# Mutating a minibinder against a stress-response A/B barrel protein

The target is the stress-response A/B barrel domain-containing protein from Mesangiospermae.

Target sequence: MGEFKHLVIVKFKADVVVEEILTGLEKLVAEIDAVKSYEWGQDLESQEMLTQGFTHAILMTFDKKEDYTLFLSHPKHAEFSGTFSTVIEKIVLLDFPATLVKPPPPPPPPPAAEVKAEV

Starting binder: GKSKKKKKEPDTEEEKKEKEKIKKELKEMLSILEKLEKDESVKKNSDNYEFVLILIKNIKNLLKNIDETAIFIVGYQFYILTPSVKHFLKQLQ

A model of the two together, with the target as the first chain:
Amino acid sequence: MGEFKHLVIVKFKADVVVEEILTGLEKLVAEIDAVKSYEWGQDLESQEMLTQGFTHAILMTFDKKEDYTLFLSHPKHAEFSGTFSTVIEKIVLLDFPATLVKPPPPPPPPPAAEVKAEV
Amino acid sequence: GKSKKKKKEPDTEEEKKEKEKIKKELKEMLSILEKLEKDESVKKNSDNYEFVLILIKNIKNLLKNIDETAIFIVGYQFYILTPSVKHFLKQLQ
């Protein structure tokens, strides 16, 4: 059961207030239940030869591709994407079902209080 | 060329062909949405009406700027817009 990933790698136009754009994306994601998780980062290692001039990565995770389709079709996404399109200089977009090779460790079990009382 | 000339590289012939295909599809979507904008049953539902207006605005802005916009940005806008329009039209049925 592989999650679906929406990976966006961007460079914003020079005169853009990037914080406003990213804040808008945070609000958008909060309003769309189909998004399982969302994260973004700015490249701090700034080796342009390796980054090819891209500055930011945005990663959204969905339980399945159908949830990504619901995200794309949401009116709030349509409104945001119109604005987003005007502020980016270049973009790479990768949409893929994830292949999980090394799963995270399982969470610790809950405290074992009152277990014997319930049998 | 150290100022704003970076965005003036001309499109290749292949890029021009791709933009013309996208323009054609955008105009078809726009025609459908502009009919829906005037449709009384759509106008009665404020959420549907507002969404039609958002889609029209996005398509018109893309068409207005498409020749001066890098093909990767045009492609991105088209890629996200097309399923949004198709999904919305399905829901109206």

Every structure and every shift in binding described here comes from prediction, not experiment.

## 1. F51R

Phe51, on the binder's third helix, rests against target Pro75 and Ala78. With arginine there, predicted binding is weaker, and the starting design remains the incumbent. The variant cannot be placed reliably; a charged side chain probably suits this small nonpolar patch poorly.

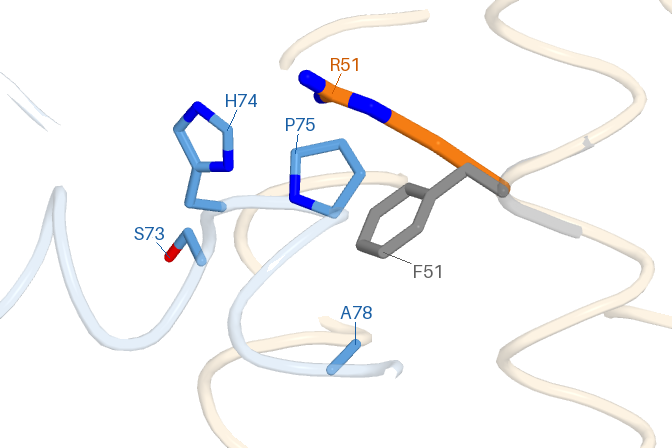
F51R laid onto the earlier design's pose near target Pro75 and Ala78, with the old side chain gray, the new one orange and target residues blue. Each close-up shows one of several predicted models, with close polar atoms joined by dashes; the text goes by what most predictions agree on, which may be fewer bonds.

## 2. Y76T

Tyr76, on the binder's fourth helix, sits among target Phe84, Ile88, Ile91 and Leu93. Computed binding drops sharply with threonine. No dependable pose emerges, but so short a side chain would likely leave this hydrophobic cluster uncovered.

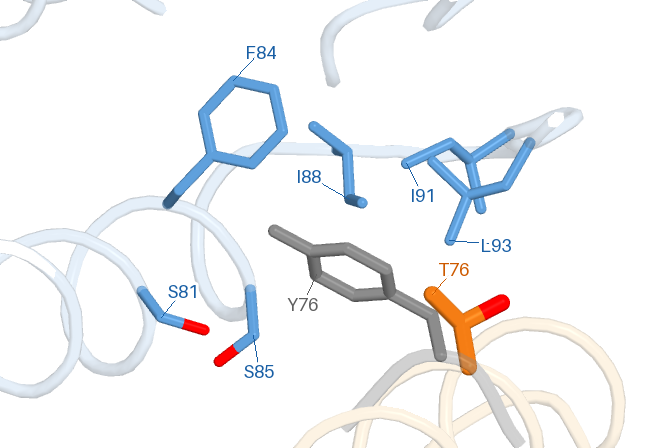
Y76T among target Phe84, Ile88, Ile91 and Leu93.

## 3. I73L

One turn earlier, binder Ile73 touches target Ile88, Lys90 and Ile91. Leucine leaves predicted binding about the same and is not adopted. It keeps only the Ile88 contact, and binder Ile80 loses target Leu72, which suggests some tolerance in the exact packing.

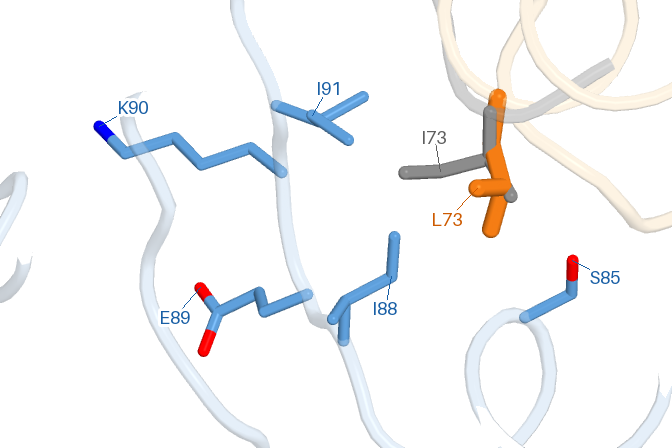
I73L beside target Ile88, Lys90 and Ile91.

## 4. F72L/Y79K

Binder Phe72 grazes target Ile91, while binder Tyr79 lies against target Leu93 and hydrogen-bonds to Asp95. The double mutant matches the incumbent in silico and is set aside. Leu72 is just as peripheral, Lys79 keeps Leu93 and forms a salt bridge with Asp95, and binder Phe51 loses target Ala78. The new charge pair brings no evident net gain in this combination.

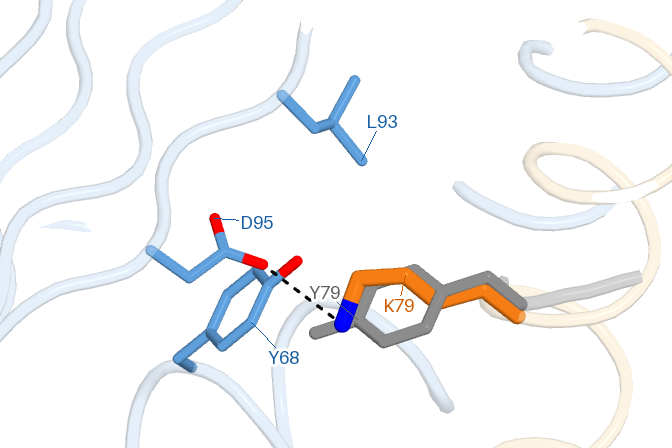
Y79K near target Tyr68, Leu93 and Asp95.

## 5. I54Y

Ile54, on the binder's third helix, meets target Ala78 and Glu79. Tyrosine is predicted to weaken binding greatly. The model gives no trustworthy arrangement, though a plausible reading is that the ring is too bulky to fit against the target helix.

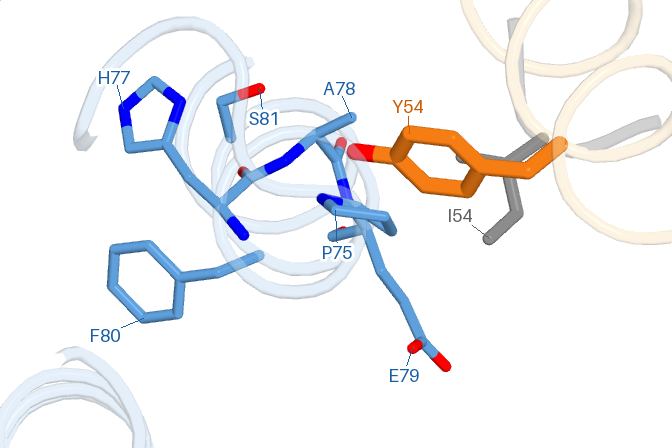
I54Y laid onto the earlier design's pose, facing target Ala78 and Glu79.

## 6. S84R

Binder Ser84 only brushes target Leu72 and Ser73. The arginine design underperforms the incumbent in silico. Its placement is uncertain, but the serine's light contact may conceal a space too tight for a long, charged residue.

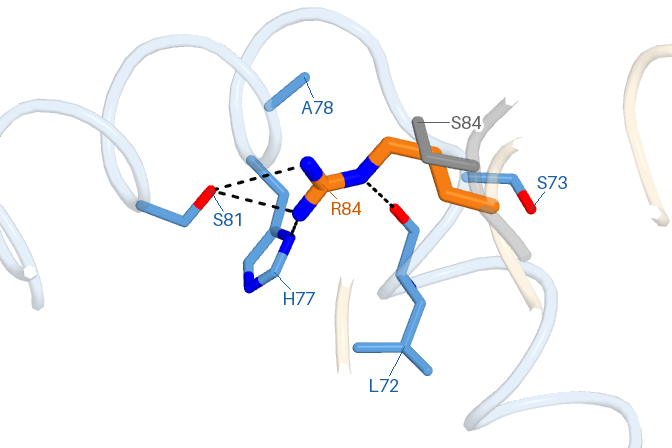
S84R near target Leu72, Ser73 and His77.

## 7. P83V

Pro83 lies within the binder's fourth helix, against target Leu72. The valine design is predicted to bind more tightly and becomes the incumbent. Val83 touches the same leucine, so the contacts alone do not explain the gain. Replacing proline restores a backbone NH, which may steady the helix that carries most of the interface.

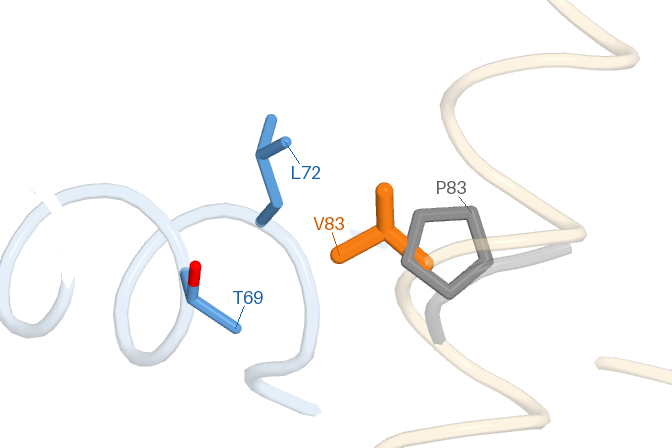
P83V beside target Thr69 and Leu72.

## 8. V83I

The binder's new Val83, in contact with target Leu72, grows by one carbon. Computed binding hardly moves, and valine stays. Ile83 reaches the same leucine, while binder Phe51 loses target Ala78. The tie fits the idea that removing proline matters more than the exact size of its replacement.

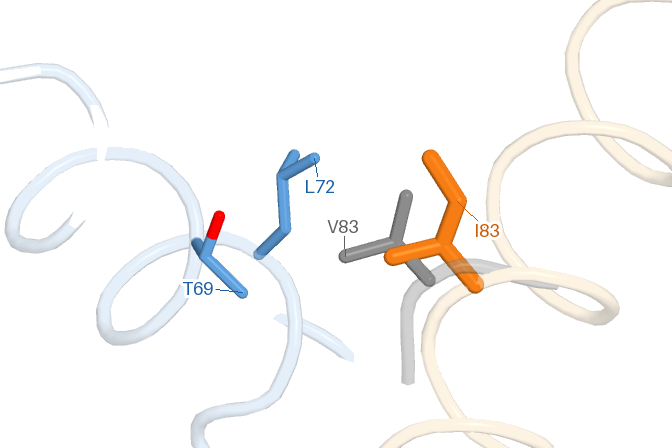
V83I beside target Thr69 and Leu72.

## 9. I73R

In the incumbent, binder Ile73 lies along target Ile88, Glu89 and Lys90. Predicted binding is far weaker with arginine. Although Glu89 might offer a salt bridge, no convincing complex forms, suggesting that this site depends on compact nonpolar packing.

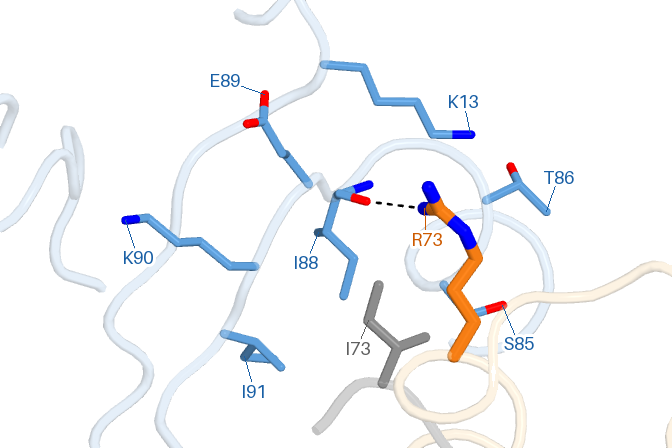
I73R near target Lys13, Ile88, Glu89 and Lys90.

## 10. I73K

Lysine now replaces the same binder isoleucine, next to target Ile88, Glu89 and Lys90. Computed binding again falls steeply, and the pose is unresolved. Since leucine is tolerated and both cations are not, the likely cost is burying a positive charge, perhaps worsened by the target's nearby lysines.

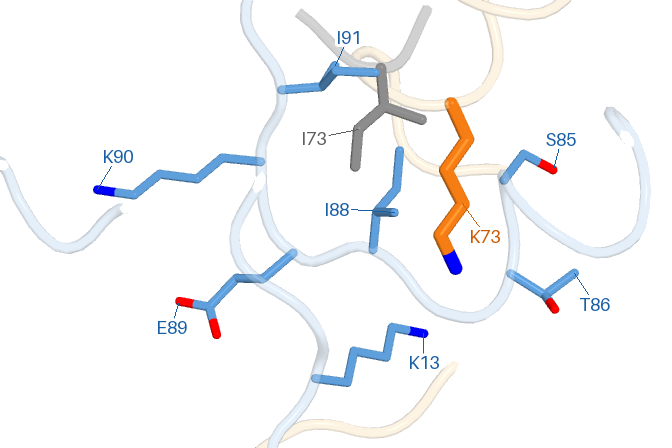
I73K near target Lys13, Ile88, Glu89 and Lys90.

## 11. F72D

Binder Phe72 makes only glancing contact with target Ile91. Aspartate is predicted to strengthen binding greatly, and it joins Val83 in the incumbent. Asp72 nestles against target Lys90 and Ile91 and hydrogen-bonds to the Ile91 backbone. Elsewhere, binder Phe51 loses target Ala78, and binder Gln77 loses a hydrogen bond to target Ser85. Anchoring a carboxylate on the target strand, beside a lysine, apparently outweighs both losses.

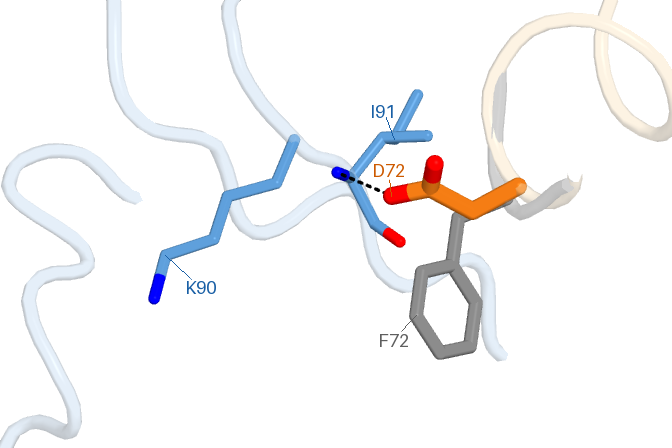
F72D against target Lys90 and Ile91.

## 12. Y76L/Q77S

Binder Tyr76 now contacts target Ser81, Phe84 and Ile91, and its neighbour Gln77 leans on target Ser85. Shrinking both gives a design predicted to bind more weakly. Leu76 retains Phe84 and Ile91 but not Ser81, and Ser77 scarcely reaches Ser85. Losing the ring is a likely cause, given Y76T, but the two mutations cannot be separated here.

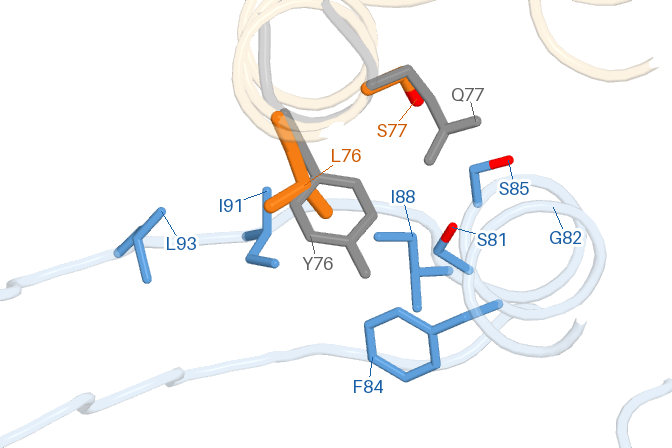
Y76L/Q77S facing target Ser81, Phe84, Ser85 and Ile91.

## 13. F51A

Binder Phe51 at this stage touches target Ser73 and Pro75. Trimming it to alanine makes little difference to predicted binding, so the incumbent stands. Ala51 still meets Pro75. The ring seems dispensable, and the earlier arginine penalty probably reflects added charge or length.

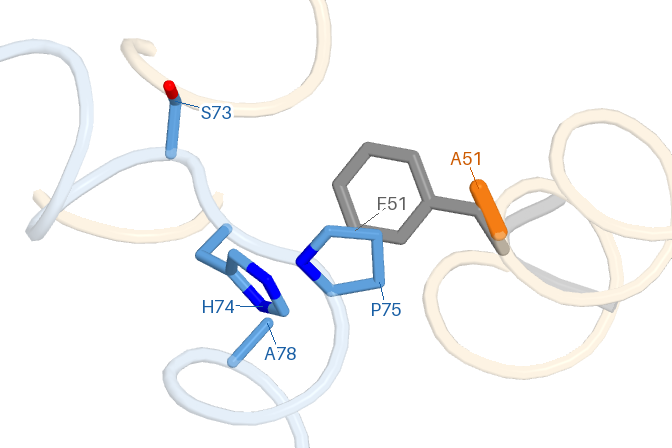
F51A near target Ser73, Pro75 and Ala78.

## 14. Q77F

Binder Gln77 rests on target Ser85. The phenylalanine design performs on a par with the incumbent in silico and is not kept. Phe77 spreads across target Ser81, Phe84, Ser85 and Ile88. Binder Phe51, Ile73 and Tyr76 gain target Ala78, Lys90 and Leu93, respectively, while Ile73 loses Ser85. The contacts do not explain why this broader packing brings no advantage.

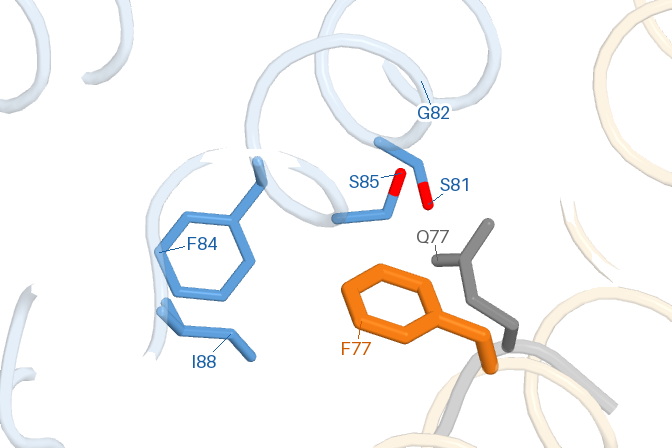
Q77F over target Ser81, Phe84, Ser85 and Ile88.

## 15. D72E

Binder Asp72 sits against target Lys90 and Ile91, bonded to the latter's backbone. With glutamate, computed binding goes down. Glu72 merely skims target Glu89, Lys90 and Ile91, and the hydrogen bond is gone. The charge is unchanged, so the extra methylene probably puts the carboxylate out of position.

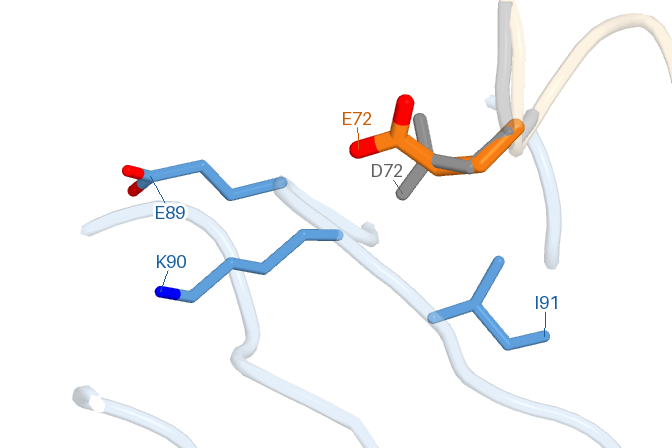
D72E beside target Glu89, Lys90 and Ile91.

## 16. Y79F/H87E

Binder Tyr79 now lies against target Leu72 and Leu93, without its initial bond to Asp95, and binder His87 touches target Ser73. Together the mutations outperform the incumbent in silico, and both are carried forward. Phe79 keeps both leucines, Glu87 reaches target Thr69 as well as Ser73, and binder Ser84 loses a hydrogen bond to the backbone of target Leu72. Shedding a hydroxyl beside the leucines may help, as may the glutamate's added contact, but neither mutation is tested alone.

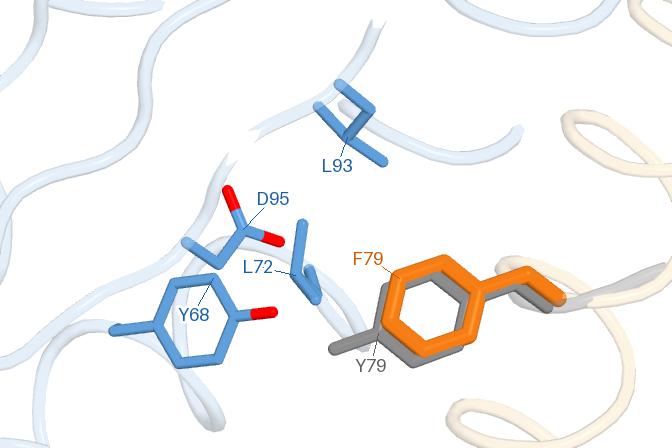
Y79F near target Tyr68, Leu72, Leu93 and Asp95.

## 17. K7N

Lys7, in the binder's N-terminal loop, has no lasting contact with the target. Predicted binding is essentially unchanged with asparagine, and lysine stays. Asn7 finds no consistent partner either, which likely accounts for the indifference.

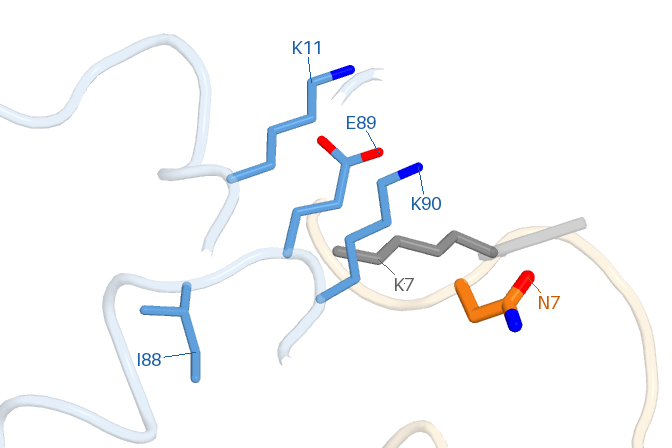
K7N with target Lys11, Ile88, Glu89 and Lys90.

## The final design and what the target wants

The best is design 16, which carries F72D/Y79F/P83V/H87E and is predicted to bind far more tightly than the start, with a confidently modelled interface.

Final binder: GKSKKKKKEPDTEEEKKEKEKIKKELKEMLSILEKLEKDESVKKNSDNYEFVLILIKNIKNLLKNIDETAIDIVGYQFFILTVSVKEFLKQLQ

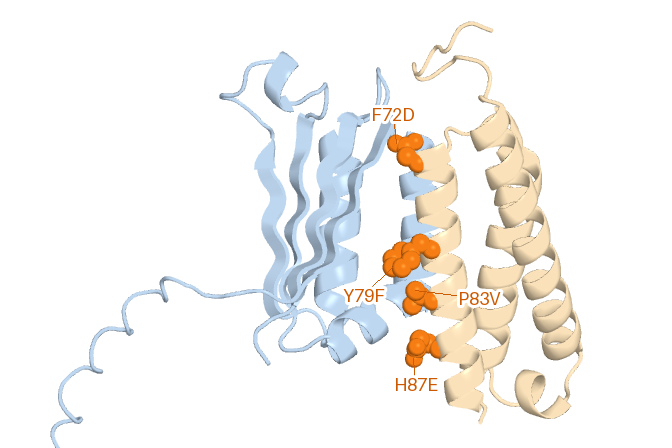
The whole final complex, with the target pale blue, the binder pale orange and side chains that differ from the start as orange spheres.

The predictions favor a binder whose fourth helix presents a mostly nonpolar face with a polar anchor at one end. That anchor is binder Asp72, hydrogen-bonded to the backbone of target Ile91; glutamate is a poorer substitute. Beside it, they favor an aliphatic residue at binder position 73 and a large ring at 76, covering target Phe84, Ile91 and Leu93. Farther along, binder Phe79, Ile80 and Val83 gather around target Leu72, with valine or isoleucine preferred to proline at 83. Binder Phe79 and Glu87 are supported only as a pair.

On the binder's third helix, Ile54 fits against target Ala78 and Glu79, and binder Asn58, never varied, hydrogen-bonds to the Ala78 backbone. Binder positions 51 and 77 are more permissive, accepting alanine and phenylalanine, respectively. The predictions argue against arginine or lysine at binder position 73, arginine at 51 or 84, tyrosine at 54 and a small side chain at 76.